# Reading an antibody interface with an AAA family ATPase

The target, an AAA family ATPase from Succinimonas, possibly a single domain: MRILLITRGLPGSGKSTWIREHHLESYTISPDRLRLMFSAPLMDTAGKIGISQKVNRLVFECFDEMLENRISRGDFTVVDACHVKTQDYIRYRHLAKERRYRVLMADFSDVPLEECLRRNQERPPLEAVPEREILRMHRNLLKCEVPSCIRIFSHNEEIII

The starting antibody Fv: VH: EVQLVESGGGLVQPGGSLRLSCAASGFTFRNYSMTWVRQAPGKGLEWVSVISRSGRTYYADSVKGRFTISRHNSKNTLFLQMNSLRAEDTAVYYCARNRGAAVLAVWGQGTTVTVSS VL: DIQMTQSPSSLSASVGDRVTITCRASQSVSTSLNWYQQKPGKAPKLLIFAEDNLETGAPSRFSGSGSGTDFTLTISSLQPEDFATYYCQQSYSSSIWTFGQGTKLEIK

The two are predicted to dock like this:
Amino acid sequence: MRILLITRGLPGSGKSTWIREHHLESYTISPDRLRLMFSAPLMDTAGKIGISQKVNRLVFECFDEMLENRISRGDFTVVDACHVKTQDYIRYRHLAKERRYRVLMADFSDVPLEECLRRNQERPPLEAVPEREILRMHRNLLKCEVPSCIRIFSHNEEIII
Amino acid sequence: EVQLVESGGGLVQPGGSLRLSCAASGFTFRNYSMTWVRQAPGKGLEWVSVISRSGRTYYADSVKGRFTISRHNSKNTLFLQMNSLRAEDTAVYYCARNRGAAVLAVWGQGTTVTVSS
Amino acid sequence: DIQMTQSPSSLSASVGDRVTITCRASQSVSTSLNWYQQKPGKAPKLLIFAEDNLETGAPSRFSGSGSGTDFTLTISSLQPEDFATYYCQQSYSSSIWTFGQGTKLEIK
Repeated sequence: MRILLITRGLPGSGKSTWIREHHLESYTISPDRLRLMFSAPLMDTAGKIGISQKVNRLVFECFDEMLENRISRGDFTVVDACHVKTQDYIRYRHLAKERRYRVLMADFSDVPLEECLRRNQERPPLEAVPEREILRMHRNLLKCEVPSCIRIFSHNEEIII
Repeated sequence: EVQLVESGGGLVQPGGSLRLSCAASGFTFRNYSMTWVRQAPGKGLEWVSVISRSGRTYYADSVKGRFTISRHNSKNTLFLQMNSLRAEDTAVYYCARNRGAAVLAVWGQGTTVTVSS
Repeated sequence: DIQMTQSPSSLSASVGDRVTITCRASQSVSTSLNWYQQKPGKAPKLLIFAEDNLETGAPSRFSGSGSGTDFTLTISSLQPEDFATYYCQQSYSSSIWTFGQGTKLEIK
């Protein structure tokens, strides 16, 4: 079945929990999970713990390959990412128009900022996103336009695969 | 073009009931959280209620238990059921479309509710 | 509840003046502070969102600044069409999104 389900929302908005509650983990490609799989906490030359820029490039390359492999077979696929920038949707428009994929979205952009920040603070340190980054994502989310070819799916609707 | 048009306002006695409607057009209604805001004569804006895209509802303490927000997605219509009305509920009621959780980017022109004996 | 207090309540100024309106929150709202303009007899209109982002179509003479609890709306050179009431609104909290009481701007 040629269906791509994408998430949208801030860190801490409940995307990963929703995926788990709907038993979608085995269909899901997540840049954040890839980042954890490629990384261990490293101390830089200034003594700070961080993740290298080289890891980010490997994450994007791996993500692109995993996604294309599923698309080429017509597999049901979930992409778990924040999707807060208009440019994030360019490839999904292509998939809908040229690759015969139906693109659906589980949208968490209506979760209040306070709740997202609170939930993010409760995350393990390696999974927590710096507050400045969440605020930047929030500004981007408030400017972002979702293409009309993507059908937005309510949190309380059942997904029938 | 995006439009929100409120209706259902009028004169009602204290303790009475009234149902407001907001007709939406020019956008995919089910994709947005929606808000009611009111403004008493000569006063400022007061947030009243929100219904999220997922169906979660929130109310200002001043109306909790008396007002019910609802939506009919196939009819592109937002509702506010107002029960046990009081004189302090007298206001212009605005329907607004949310951007994200609570930024009120699109507004209707309002409908007037007057509660008096 | 997060209380929003605007200052001043009203203000008279001349065309060309720089005008500053302030908004104080009773607790931090981070950068989730929005500004609305309301002209007499009209619905409010979004002017600035998320502290300092100018809404599309709003005049560039309007700017926002601040964070946490203290926020400012600035009009760099007042125009006749800026006669209106201005409201701040916090959009930070999970259940209540309160407005300031408003600042009425009158043109001399």

The site combines helical residues (including L113, E114, L135, H138, R139, L142 and K143), strand residues (D107, R151, I152, S154) and loops (including D110, P112 and E157). Target residues carry no prefix, while H: and L: mark the antibody's heavy and light chains, each numbered sequentially.

All structures and effects on binding here are computed by a predictive model, not measured. Each step is compared with the parent sequence, the best design up to that point.

## Step 1: L:T31→S/L:Y92→A

Problem: What follows from shrinking side chains in CDR-L1 and CDR-L3 with L:T31→S/L:Y92→A?

Solution: Predicted affinity is far lower, and the parent stays. L:Y92 lies against L113, E114 and L117 and makes a backbone hydrogen bond with E114, whereas L:T31 only grazes L135 and R139. The variant cannot be placed reliably. Losing the aromatic ring is a plausible cause, though the changes are not separated.

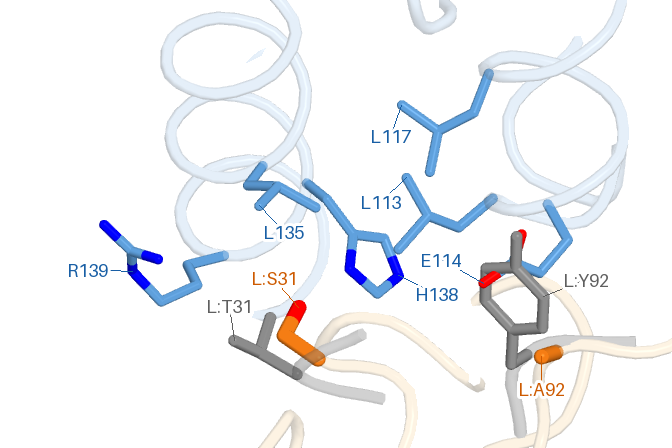
L:T31→S/L:Y92→A near L113, E114, L117, L135 and R139, with old side chains gray, new ones orange and target residues blue. The close-ups each come from a single predicted structure, whose polar contacts are dashed; a bond that most other predictions lack is treated as absent in the text.

## Step 2: H:R53→N/L:S30→D

Problem: How does H:R53→N/L:S30→D, in CDR-H2 and CDR-L1, fare?

Solution: It is predicted to be severely damaging and is dropped. H:R53 forms a salt bridge with D107 and a hydrogen bond to S109, while L:S30 skims E131 and L135. No dependable binding geometry emerges. Asparagine cannot replace the positive charge, and aspartate might be repelled by E131, so either change could contribute.

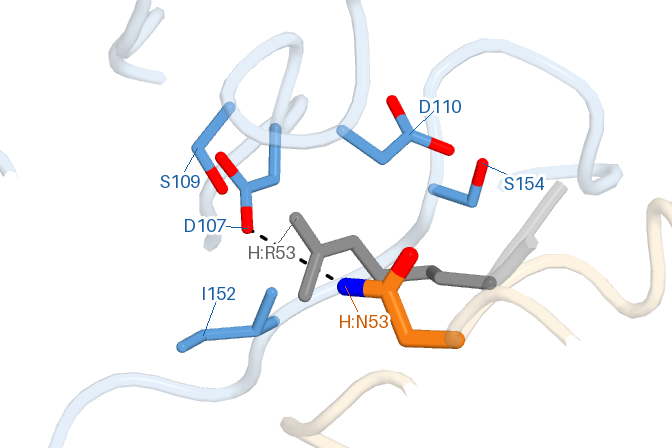
H:R53→N with D107, S109 and D110.

## Step 3: L:T31→I

Problem: What does L:T31→I do in CDR-L1?

Solution: The change is computed to be favorable and joins the parent sequence. Where threonine hardly reaches the target, isoleucine rests against L135, H138 and R139. Its larger, nonpolar side chain probably covers this helical face better. The gain comes despite lost hydrogen bonds from H:R53 to S109 and from L:N53 to K143.

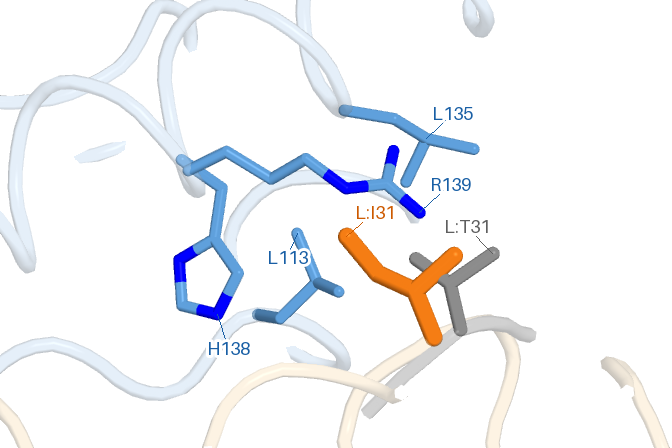
L:T31→I with L135, H138 and R139.

## Step 4: H:R53→D/L:S94→F

Problem: What happens with H:R53→D/L:S94→F, in CDR-H2 and CDR-L3?

Solution: The pair is computed to be strongly unfavorable and is discarded. In the parent, H:R53 forms salt bridges with D107 and D110, and L:S94 meets P112 and makes a backbone hydrogen bond to E114. The variant's position is uncertain. Aspartate would face like charges, and phenylalanine may crowd its neighbors.

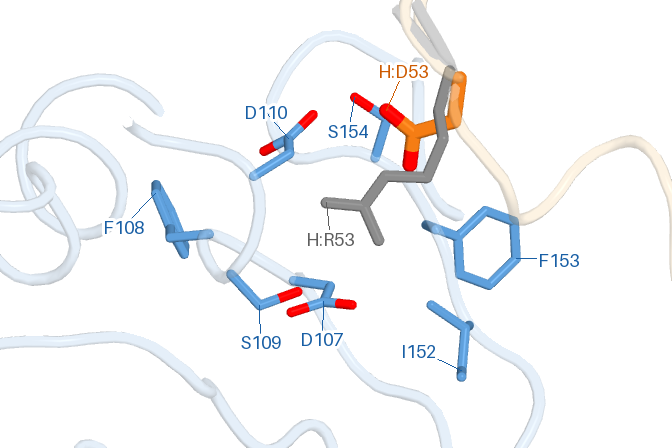
H:R53→D, laid onto the parent's pose, with D107, S109 and D110.

## Step 5: H:A101→S

Problem: Does adding a hydroxyl to CDR-H3 through H:A101→S matter?

Solution: It is predicted to be tolerated, with no clear gain, so alanine stays. Serine keeps the P112 contact and also reaches D110, while the salt bridge between H:R30 and E157 disappears. Either small side chain seems to fit.

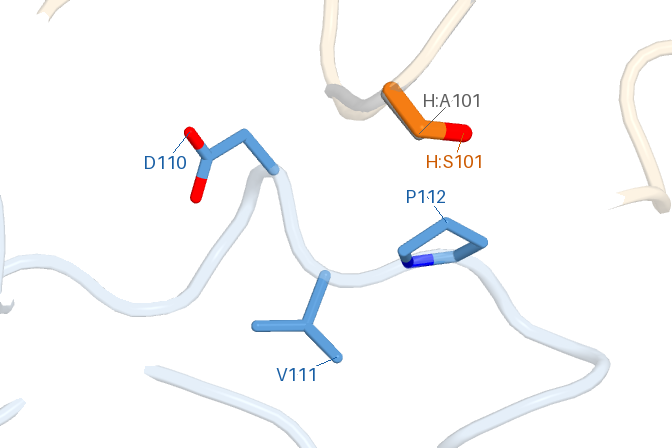
H:A101→S with D110, V111 and P112.

## Step 6: H:S52→G/H:R56→S

Problem: What comes of trimming CDR-H2 with H:S52→G/H:R56→S?

Solution: Predicted affinity is higher, and both changes are carried forward. H:S52 only brushes D110, as H:R56 does N156, and neither replacement holds a lasting contact. H:R53 stops lying against D110 but retains their salt bridge. The contacts do not explain the gain, and neither change can be credited alone.

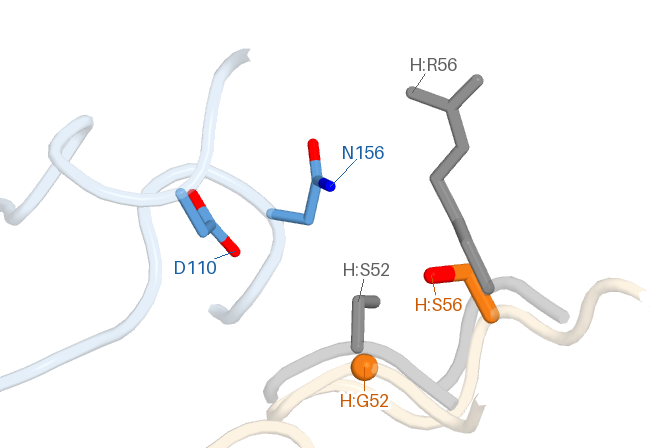
H:S52→G/H:R56→S with D110 and N156.

## Step 7: H:S33→Y/H:R53→L

Problem: How does the interface take H:S33→Y/H:R53→L, in CDR-H1 and CDR-H2?

Solution: The combination is predicted to be very damaging and is not kept. Tyrosine presses against D110 and hydrogen-bonds to it, where serine scarcely reaches. Leucine retains the S154 contact but gives up arginine's salt bridges with D107 and D110. H:A101 also leaves P112, and L:S94 loses its hydrogen bonds to E114, suggesting a disturbance across both chains.

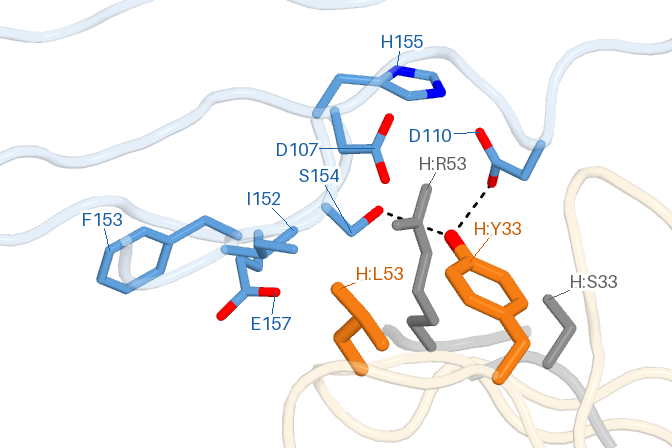
H:S33→Y/H:R53→L with D107, D110 and S154.

## Step 8: L:N53→S

Problem: What is the effect of L:N53→S in CDR-L2?

Solution: Predicted affinity is about the same, and the parent stands. Both side chains remain at the fringe of R139 and K143, so this position seems to contribute little. Elsewhere, H:R30 loses its hydrogen bond to the I152 backbone without evident cost.

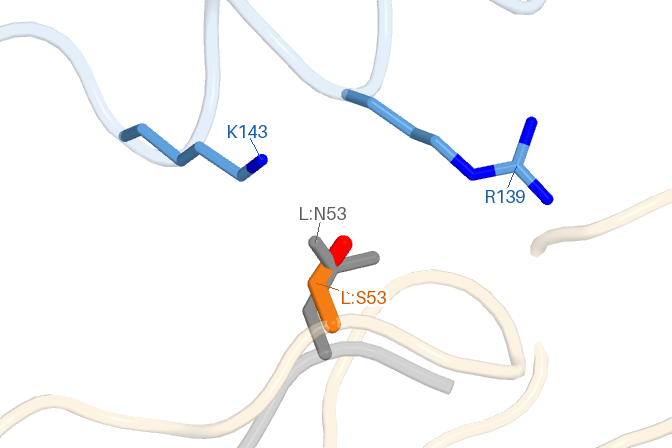
L:N53→S with R139 and K143.

## Step 9: H:R53→L/H:A101→S

Problem: What results when H:R53→L/H:A101→S alters CDR-H2 and CDR-H3 together?

Solution: This is computed to be unfavorable and is set aside. Leucine again keeps S154 without the salt bridges, and serine trades P112 for D110. New hydrogen bonds join H:R99 to the L142 backbone and L:S93 to E114, but those from L:S94 to E114 vanish. Since H:A101→S is tolerated in an earlier parent, losing arginine is the likelier cause.

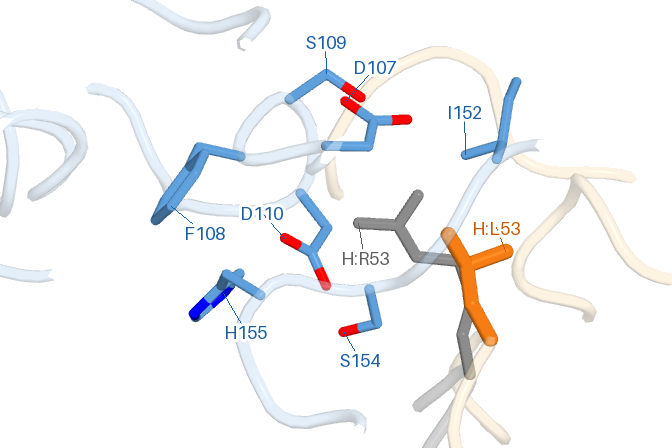
H:R53→L with D107, D110 and S154.

## Step 10: H:S33→Y/H:A101→S

Problem: Where does H:S33→Y/H:A101→S, in CDR-H1 and CDR-H3, lead?

Solution: Predicted affinity is lower, so the parent remains. Both new side chains meet D110, tyrosine with a hydrogen bond. H:R53 exchanges its hydrogen bond to the D107 backbone for one to S154, and L:S94 loses its hold on E114. Crowding around D110 may be displacing neighboring loops.

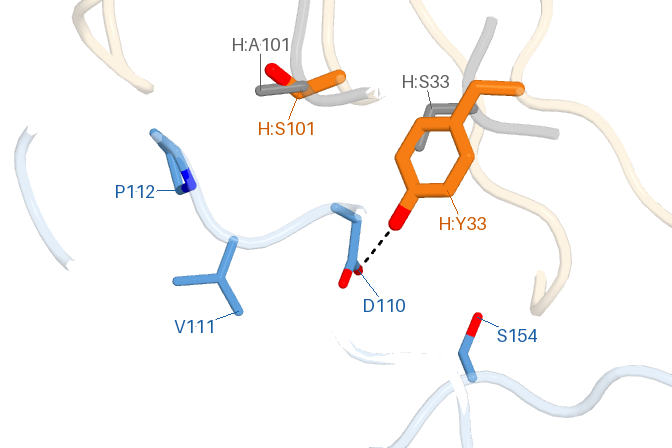
H:S33→Y/H:A101→S with D110, P112 and S154.

## Step 11: L:S32→N

Problem: What does lengthening a polar CDR-L1 side chain with L:S32→N bring?

Solution: The change is computed to be highly unfavorable and is rejected. Serine sits just at the edge of L113 and H138, whereas asparagine lies against both and hydrogen-bonds to H138. H:R53 also regains close contact with D110. These gains leave the result unexplained, although burying an amide beside leucine could be costly.

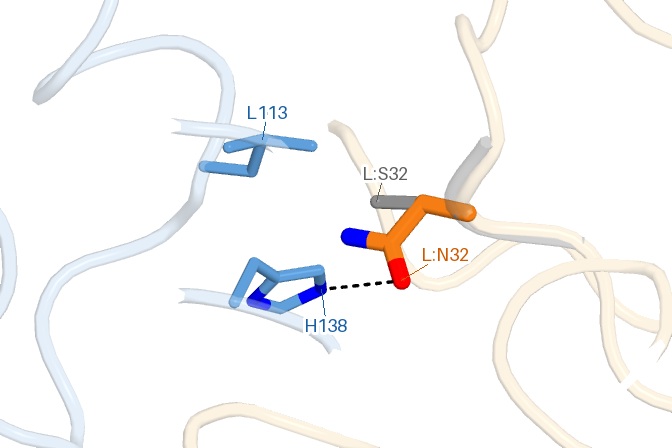
L:S32→N with L113 and H138.

## Step 12: H:S33→Y

Problem: How does H:S33→Y behave on its own in CDR-H1?

Solution: Predicted affinity is much lower, and serine stays. Tyrosine again turns a glancing contact with D110 into a hydrogen bond. However, H:A101 leaves P112, L:S94 loses its backbone hydrogen bond to E114, and H:R30 loses its bond to the I152 backbone. Every variant with this tyrosine weakens the L:S94 link to E114, suggesting that the ring fits only by shifting the interface.

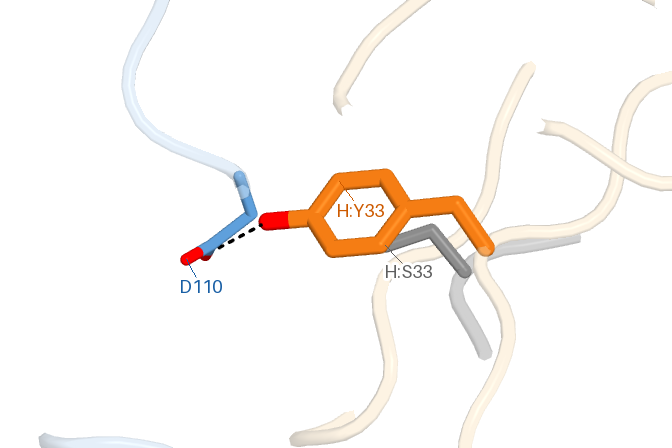
H:S33→Y with D110.

## Step 13: H:R53→V/L:S32→N

Problem: What about H:R53→V/L:S32→N, in CDR-H2 and CDR-L1?

Solution: The pair is predicted to be severely damaging and is not adopted. No trustworthy arrangement of the complex appears. Valine cannot supply arginine's salt bridges to D107 and D110, but the asparagine, replacing serine near L113 and H138, could account for the large drop by itself.

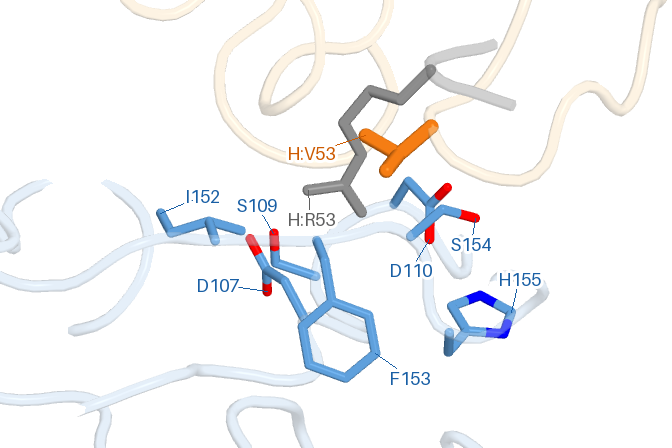
H:R53→V with D107, D110 and S154.

## Step 14: H:N31→Y/L:A50→D

Problem: What is the outcome of H:N31→Y/L:A50→D, in CDR-H1 and CDR-L2?

Solution: Predicted affinity falls sharply, leaving the parent in place. H:N31 rests on I152, and L:A50 lightly touches R139 and L142. The variant has no reliable placement. Tyrosine may be too bulky, or aspartate may sit poorly beside nonpolar L142 despite the nearby arginine.

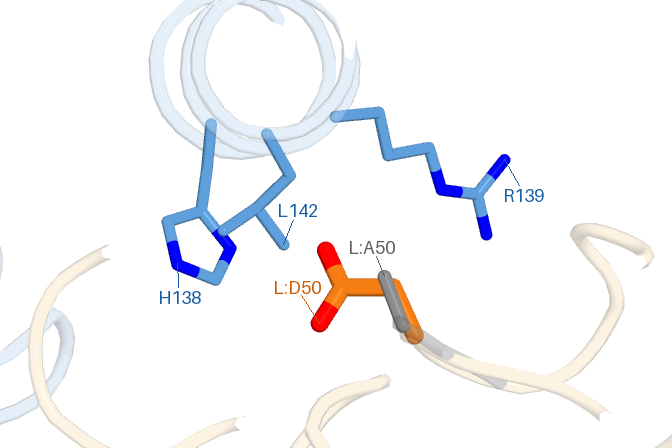
L:A50→D with H138, R139 and L142.

## The resulting design

The best design carries H:S52→G/H:R56→S/L:T31→I. Its predicted affinity is higher than the starting antibody's, and its interface is modelled with confidence.

Its sequence: VH: EVQLVESGGGLVQPGGSLRLSCAASGFTFRNYSMTWVRQAPGKGLEWVSVIGRSGSTYYADSVKGRFTISRHNSKNTLFLQMNSLRAEDTAVYYCARNRGAAVLAVWGQGTTVTVSS VL: DIQMTQSPSSLSASVGDRVTITCRASQSVSISLNWYQQKPGKAPKLLIFAEDNLETGAPSRFSGSGSGTDFTLTISSLQPEDFATYYCQQSYSSSIWTFGQGTKLEIK

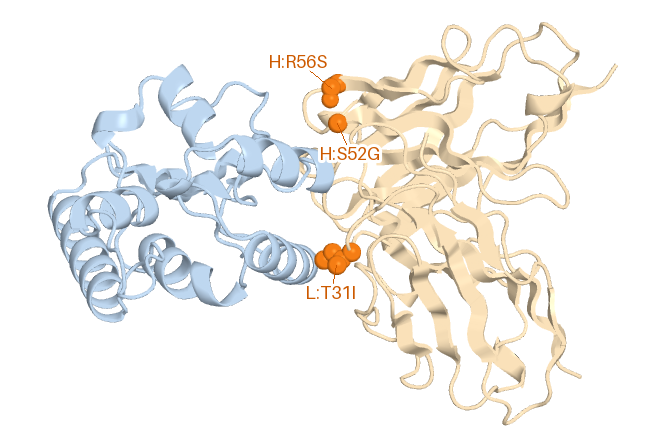
The whole final complex, with the target pale blue, the antibody pale orange and side chains that differ from the start as orange spheres.

## What this target wants

The predictions favor complementary charges: H:R53 at D107 and D110, H:R30 at E157, and L:E51 and L:D52 at R139. They also favor nonpolar cover for the helices, with L:I31 on L135, H138 and R139, and H:V103 and L:F49 on L142. L:Y92 provides an aromatic ring against L113 and, with small, polar L:S94, hydrogen bonds to E114. Among these positions, only L:I31 has its benefit isolated by a single change.

Small side chains are favored at H:33 and L:32 and, as a pair, at H:52 and H:56, while serine is tolerated at H:101 and L:53. The predictions argue against tyrosine at H:33 and asparagine at L:32, even though each adds a hydrogen bond. They also discourage replacing H:R53, although it is only ever changed alongside another residue.